# Side-chain replacements in a nanobody against a bacterial CYTH domain-containing protein

The target is a bacterial CYTH domain-containing protein: MPNIEIKAHCPDLANATVIAKHVATKHLGMDHQIDTYFRTPNGRLKLRESSLSGAMLIPYIRSNISGPKKSDYALLRTDDPALSKRLLSEILGIETIVEKHRDIYLAGNVRIHLDNVKGLGTFMEFEAVYQNMDDESTEHKKVHELIKTFGLQEADLIQGSYRELSTATTTS

The starting binder is a nanobody, numbered sequentially along its chain: QLQLVESGGGLVQAGGSMRLSCAASRNIFLLYMGWHRQAPGKQRELVAKIFLFHIRYADSVKGRFTISRDNTKNTVYLQMNSLKVEDTAVYYCAAHDLSTAEDYWGQGTQVTVSS

This is the structural model for those sequences.
């Protein structure tokens, strides 16, 4: 399904939380997420431990844009996440760990994430998912209004995942 | 008010390349920007549009055309590669202000692709 997504630096999460409470129609709660990325010869393999949704092992293959598109990933539930984490860490080794506390609000259909990412700092995200391309302008307007409401500037906006940001800061 | 001025059009041989520019009279950061074209006897059609990091192309130009923006210069570009005679049209820069719902159009620039 198509979406519009914005990620931004958010140095003042406390203020952002006050704003989120004013605009939100629902508060889903605080999610403590630990993403452990294992070393693999091909593709990516991570274990996500989520306080709201439990643990999930996520293998995926990065696709080459210039070749045939590949969208290969799986969501594998694990009954024993601690054992899975220990065994996979010993078998494969750990590439990096991305740990965050994510406070999740909804403003209608728009997800608002207020993230404290260990070692990287504080961020926010807006995501609007829409089912029909005719709704694109309406959903883009919702994100546009949230950017203004939260006072985000062009320099605050970033492109990229927390994994990419984490590995860039630990390069040696 | 917002003024849009296109430049870069002209005559080019099929298979060639051309870059169009659209200079805006004010900051374009939160504007919905795009390129449209109108061939003789046809309706104006979307070519490409950009908002923040989100880009969409008409199917007829995917892989050949690239839209980009430089917010420090208040300018949007359309890089057109592998041009075909069918790409001959007047190309219009467009902006939409999502706050006010106002649409702004440039006066257009002619692109002519010869065989």
């Amino acid at each position: 399904m198509p979406n519009i997504e914005i990620k931004a630096h958010c140095p003042d999460l406390a203020n952002a939380t006050v704003i989120a409470k004013h605009v939100a129609t629902k508060h889903l709660g605080m999610d403590h997420q630990i993403d452990t990325y294992f070393r693999t010869p091909n593709g990516r393999l991570k274990l996500r431990e989520s306080s709201l949704s439990g643990a999930m092992l996520i293998p995926y293959i990065r696709s080459n844009i210039s070749g045939p598109k590949k969208s290969d990933y799986a969501l594998l539930r694990t009954d024993d996440p601690a054992l899975s984490k220990r065994l996979l860490s010993e078998i494969l080794g750990i590439e990096t760990i991305v740990e965050k506390h994510r406070d999740i609000y909804l403003a209608g259909n728009v997800r608002i994430h207020l993230d404290n990412v260990k070692g990287l700092g504080t961020f926010m995200e807006f995501e609007a998912v829409y089912q029909n391309m005719d709704d694109e302008s309406t959903e883009h307007k919702k994100v546009h209004e949230l950017i203004k409401t939260f006072g985000l500037q062009e320099a605050d906006l970033i492109q990229g995942s927390y994994r990419e940001l984490s590995t860039a800061t630990t390069t040696s | 008010q917002l003024q849009l001025v296109e430049s870069g059009g002209g005559l080019v041989q099929a298979g060639g390349s051309m870059r169009l520019s659209c200079a805006a009279s004010r900051n374009i950061f939160l504007l919905y920007m795009g390129w449209h074209r109108q061939a003789p006897g046809k309706q104006r059609e979307l070519v490409a549009k950009i908002f923040l990091f989100h880009i969409r192309y008409a199917d007829s130009v995917k892989g050949r055309f690239t839209i980009s923006r430089d917010n420090t210069k208040n300018t949007v570009y359309l890089q057109m590669n592998s041009l075909k005679v069918e790409d001959t049209a007047v190309y219009y820069c467009a902006a939409h202000d999502l706050s006010t719902a106002e649409d702004y159009w440039g006066q257009g620039t002619q692109v002519t692709v010869s065989s």

All structures and effects on binding here are computed, not measured, and reflect how a structure prediction model rates the interface.

## K49M

What happens when methionine replaces K49, in CDR2 of the starting binder?

Result: The variant is disfavored by the calculation. K49 forms a salt bridge with target E136, which uncharged methionine cannot do. Losing that pairing is the likely cause, although the variant's modelled complex is too uncertain to show new contacts. The starting design remains the running best.

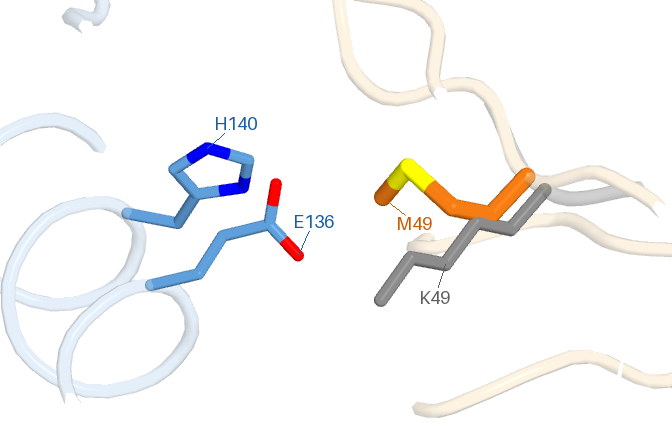
K49M beside target E136 and H140, with the old side chain in gray, the new one in orange and target residues in blue. Dashes in these pictures mark polar contacts in a single prediction; the text counts only contacts that most of the models share.

## F29H

How does the binder fare with histidine in place of F29, in CDR1?

Result: The modelled interaction gets weaker, so F29 stays. The phenylalanine rests against target Q153, E154 and L157, whereas the variant cannot be placed reliably. Histidine keeps a ring but is smaller and more polar, which may suit the surface around target L157 less well.

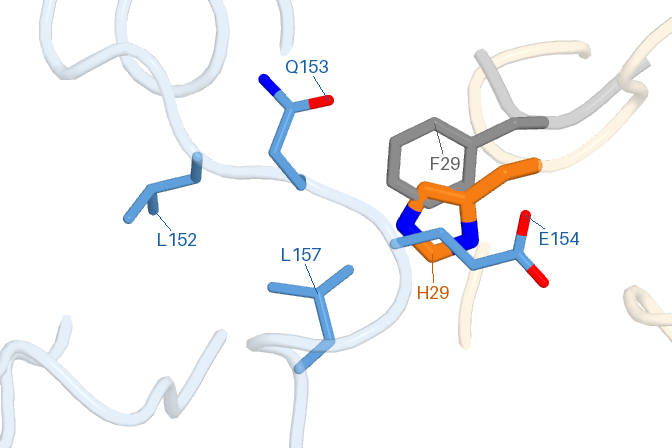
F29H with target L152, Q153, E154 and L157.

## H54W and L98R

What comes of combining H54W in CDR2 with L98R in CDR3?

Result: The pair is inferior by the score, and neither replacement is kept. Binder H54 touches target I4 and hydrogen-bonds to the backbone of E5. Binder L98 lies against target H140 and H144, while its backbone hydrogen-bonds to K141. The variant has no dependable binding geometry. Extra bulk at 54, new charge at 98 or both could be responsible.

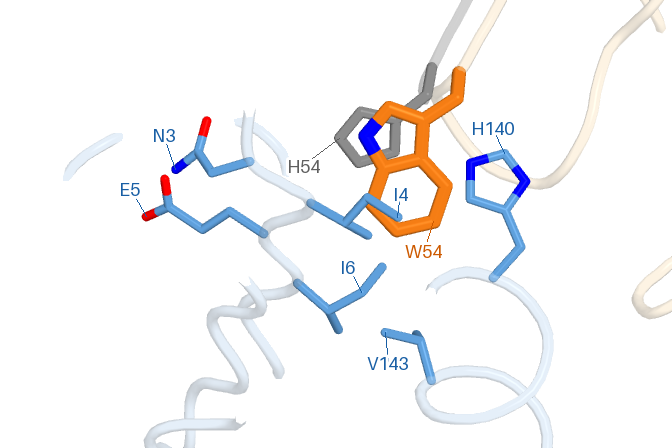
H54W near target N3 to I6, H140 and V143.

## L98F

And if phenylalanine replaces binder L98, with nothing else changed?

Result: This is favored by the calculation, and the variant becomes the running best. F98 keeps the contacts with target H140 and H144 and the backbone hydrogen bond to K141, and now also packs against K141. The broad ring probably covers this face of the target helix more fully than leucine does.

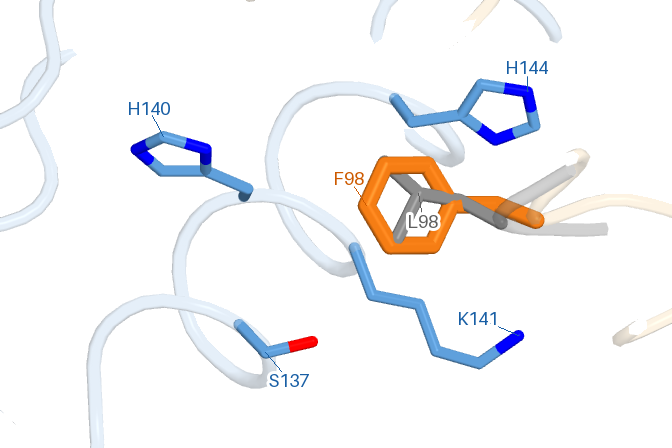
L98F with target S137, H140, K141 and H144.

## F29W

With F98 in place, how does tryptophan do at binder position 29?

Result: The modelled interaction gets stronger, and W29 joins the running best. It retains phenylalanine's contacts with target Q153, E154 and L157 and also reaches I147. The larger ring system plausibly buries more of the target's nonpolar surface.

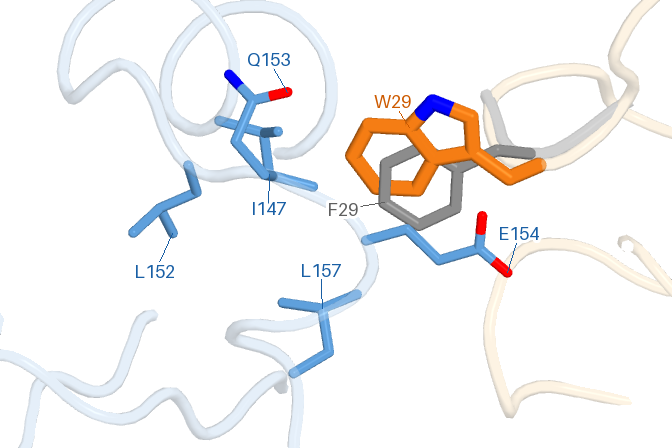
F29W among target I147, L152, Q153, E154 and L157.

## L52F

What does exchanging leucine for phenylalanine do at position 52, in CDR2?

Result: It is computed to be highly unfavorable, so L52 is retained. The leucine sits against target I147, and with phenylalanine the model no longer settles on a trustworthy complex. Both side chains are hydrophobic, which suggests a problem of shape: there may be too little room for a rigid ring.

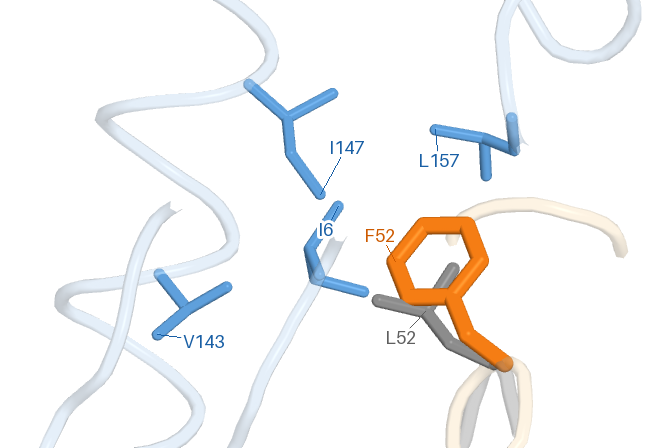
L52F near target I6, V143, I147 and L157.

## H54M and F98Q

How does the binder respond to methionine at 54 together with glutamine at 98?

Result: The variant is inferior by the score, leaving the running best unchanged. M54 touches target I4 and H140 but loses histidine's packing and backbone hydrogen bond at E5. Q98 still meets target H140 and H144, and hydrogen-bonds to the backbone of K141 instead of packing against that residue. Binder Y32 also switches its hydrogen bond from target E136 to H140. Either lost ring could matter, and their effects cannot be separated here.

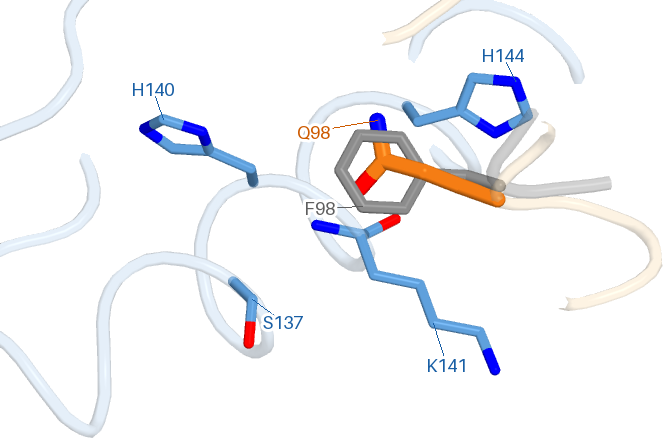
F98Q with target S137, H140, K141 and H144.

## F51L and I55L

What if F51 and I55, both in CDR2, become leucine?

Result: The pair is strongly disfavored by the calculation and is dropped. F51 spans target I4, on a strand, and H140 and H144, on a helix, while binder I55 has no consistent contact. The variant's placement is uncertain. Shrinking the bridging ring is a plausible cause, but neither replacement is tested alone.

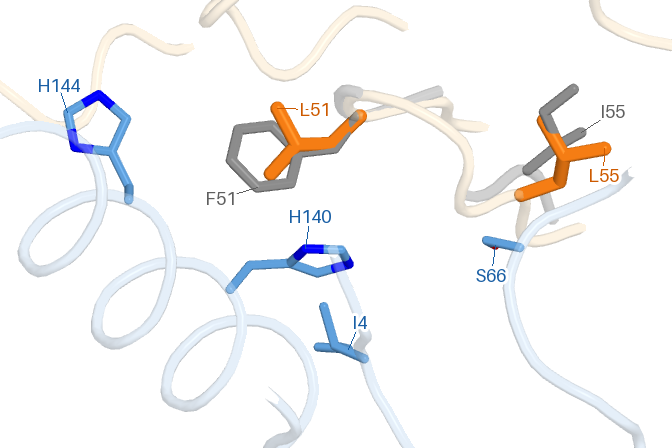
F51L and I55L with target I4, S66, H140 and H144.

## L30N

What is the effect of asparagine in place of L30, in CDR1?

Result: The modelled interaction gets much weaker, and L30 stays. Leucine packs against target H144 and I147, whereas asparagine only grazes H144. Elsewhere, binder L52 gains contact with target I6, and binder H54 gains a hydrogen bond to the backbone of target N3. These apparently do not make up for the hydrophobic packing lost at 30.

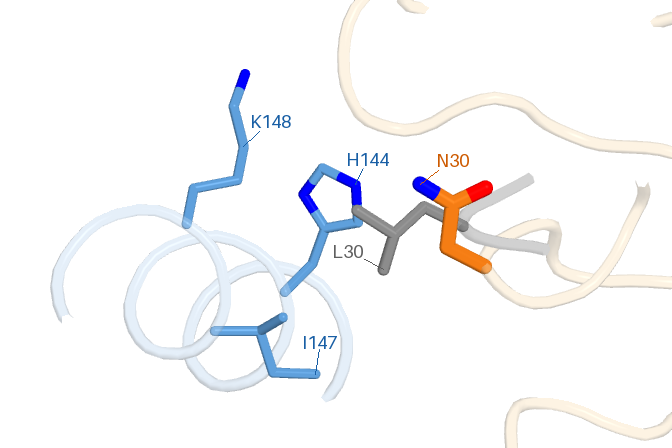
L30N beside target H144, I147 and K148.

## Y32E and F98Y

How does Y32E in CDR1 perform alongside F98Y in CDR3?

Result: The combination is far superior by the score, and both replacements enter the running best. Y98 keeps the packing against target H140, K141 and H144 and extends it to S137, with its backbone hydrogen-bonded to K141. At binder position 32, tyrosine hydrogen-bonds to target E136 and leans on H140, whereas glutamate hydrogen-bonds to H140.

E32 also puts a negative charge close to target E136, which would ordinarily be repulsive. Binder K49 and R56, both paired with that target residue, may offset it. The gain could come from wider helix coverage, the new hydrogen bond or both.

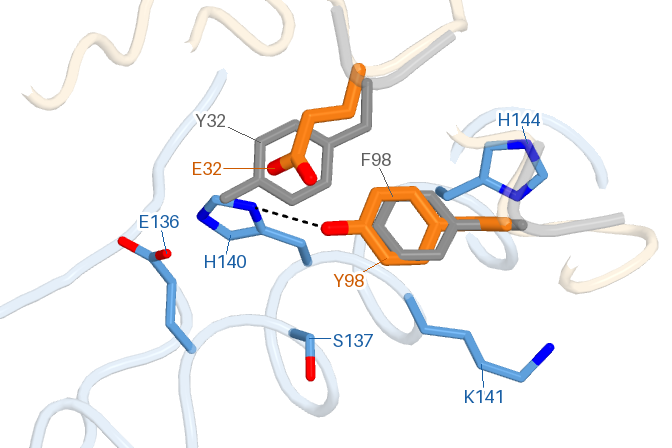
Y32E and F98Y with target E136, S137, H140, K141 and H144.

## W29L

In this new background, what follows when leucine replaces binder W29?

Result: The variant is heavily disfavored by the calculation, so W29 remains. Tryptophan stretches across target I147, Q153, E154 and L157, while leucine contacts only E154. Hydrophobic character alone seems insufficient without the reach of a large ring.

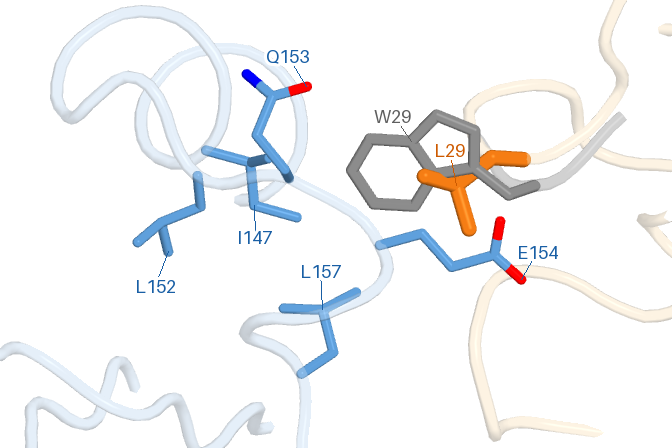
W29L among target I147, L152, Q153, E154 and L157.

## W29H and K49Q

What about histidine at binder position 29, paired with glutamine at 49?

Result: This is computed to be very unfavorable, and neither is carried forward. H29 keeps only the contact with target E154, and Q49 makes a neutral hydrogen bond to target E136 in place of the salt bridge. Binder H54 trades its hydrogen bond to the target E5 backbone for one to H140, and binder S99 gains hydrogen bonds to target H144 and K148. The new polar contacts appear not to repay the combined losses.

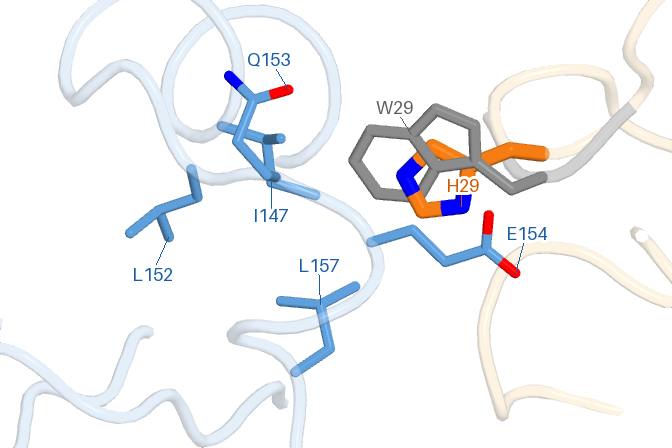
W29H with target I147, L152, Q153, E154 and L157.

## Y98R

How does arginine fare at binder position 98 as the sole replacement?

Result: The modelled interaction becomes far weaker, and Y98 is kept. Tyrosine lies along target S137, H140, K141 and H144, while the arginine variant yields no reliable arrangement. A flexible, positive side chain may fit this surface poorly and be repelled by target K141.

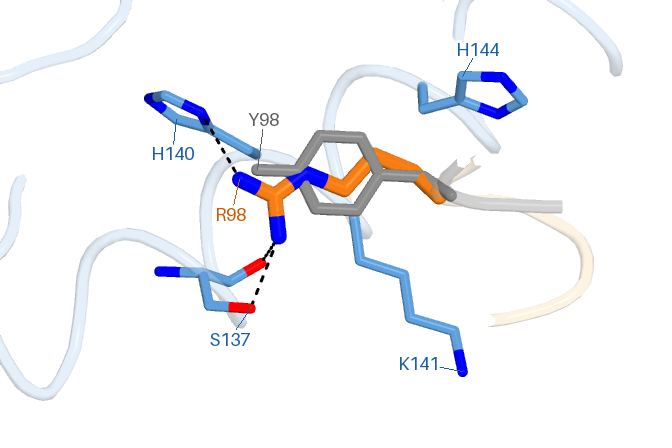
Y98R beside target S137, H140, K141 and H144.

## I55Q

What happens when glutamine replaces I55, in CDR2?

Result: The variant is about level by the score, and the running best keeps I55. Isoleucine only brushes the target loop at G67 and P68, and glutamine makes no lasting contact, so little seems to be at stake here. Binder S99 gains a hydrogen bond to target K148 without evident benefit.

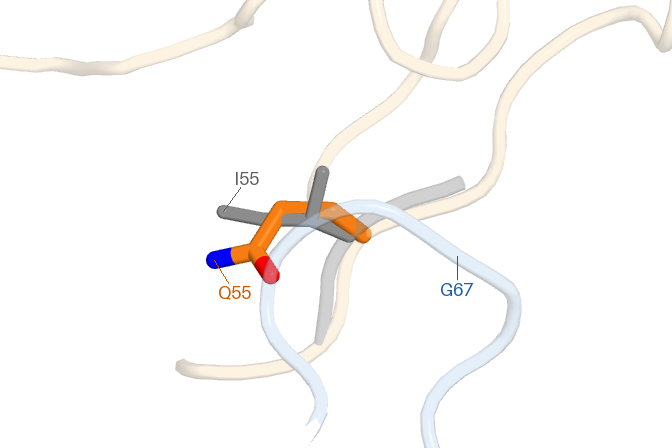
I55Q near target G67.

## W29K

What does lysine do in place of binder W29?

Result: It is far inferior by the score and is set aside. The model cannot position this variant with confidence. A slender, charged chain probably cannot reproduce tryptophan's broad contact with target I147, Q153, E154 and L157, even with E154 available as a potential charge partner.

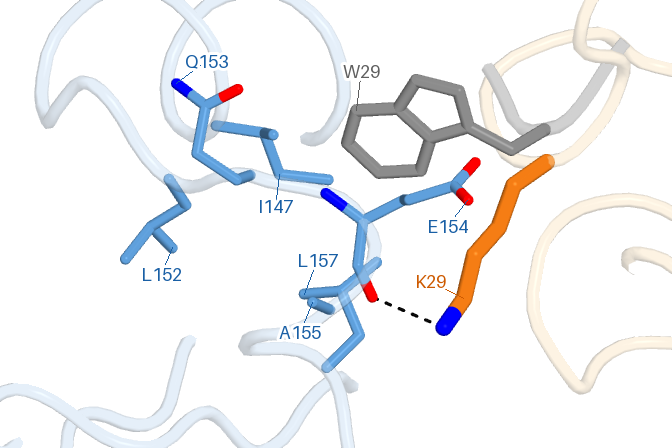
W29K with target I147, L152 to A155 and L157.

## I55K

And what does lysine do in place of binder I55?

Result: The modelled interaction is essentially unchanged, so I55 stays. The faint contact with target G67 and P68 disappears, and lysine finds no stable partner. Binder S99 picks up a hydrogen bond to target H144. As with glutamine, the tolerance suggests that position 55 lies at the margin of the interface.

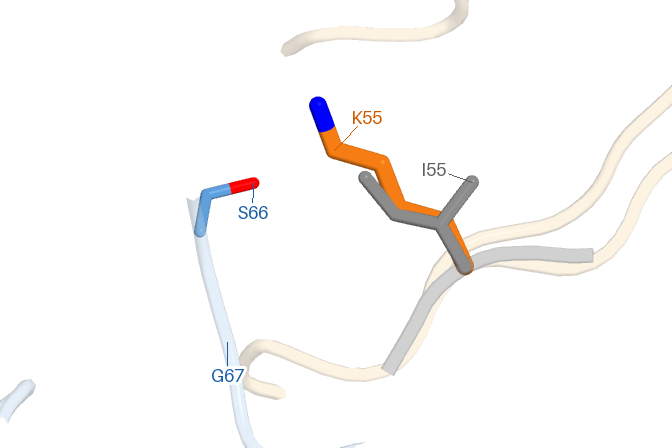
I55K near target S66 and G67.

## The resulting design

The overall best design carries F29W, Y32E and L98Y, the last reached by way of F98. It is far superior to the starting design by the score, and its interface is predicted with confidence.

Its sequence is: QLQLVESGGGLVQAGGSMRLSCAASRNIWLLEMGWHRQAPGKQRELVAKIFLFHIRYADSVKGRFTISRDNTKNTVYLQMNSLKVEDTAVYYCAAHDYSTAEDYWGQGTQVTVSS

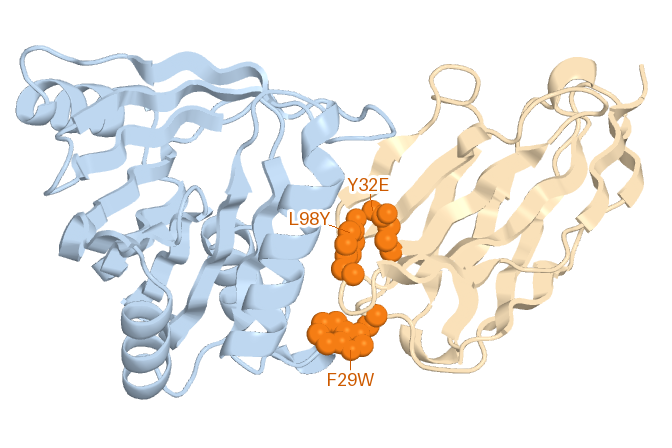
The whole final complex, with the target in pale blue, the binder in pale orange and the side chains that differ from the start as orange spheres.

## What the predictions favor against this target

The predictions favor broad aromatic side chains at binder positions 29 and 98. Tryptophan is the best residue tried at 29, where it covers target I147, Q153, E154 and L157. At 98, a ring suits the target helix around H140, K141 and H144. Phenylalanine is favored there over leucine, while tyrosine's further advantage is seen only together with binder E32, which hydrogen-bonds to target H140.

Other hydrophobic positions appear to need a close fit, with leucine favored at both 30 and 52, against target I147. The best design also keeps F51 across target I4, H140 and H144, and H54 bonded to the target E5 backbone, although these are varied only in paired replacements.

A positive charge at binder position 49 is favored opposite target E136. Binder R56 pairs with the same residue, binder F53 rests on target L157 to Q159, and framework N71 hydrogen-bonds to target E154, but no variant tests their importance. Binder position 55 tolerates glutamine or lysine without gain.

The calculations argue against smaller side chains at 29, polar asparagine at 30, loss of the charge at 49, a phenyl ring at 52 and arginine at 98. Hydrogen bonds gained elsewhere do not rescue the variants that give up central packing.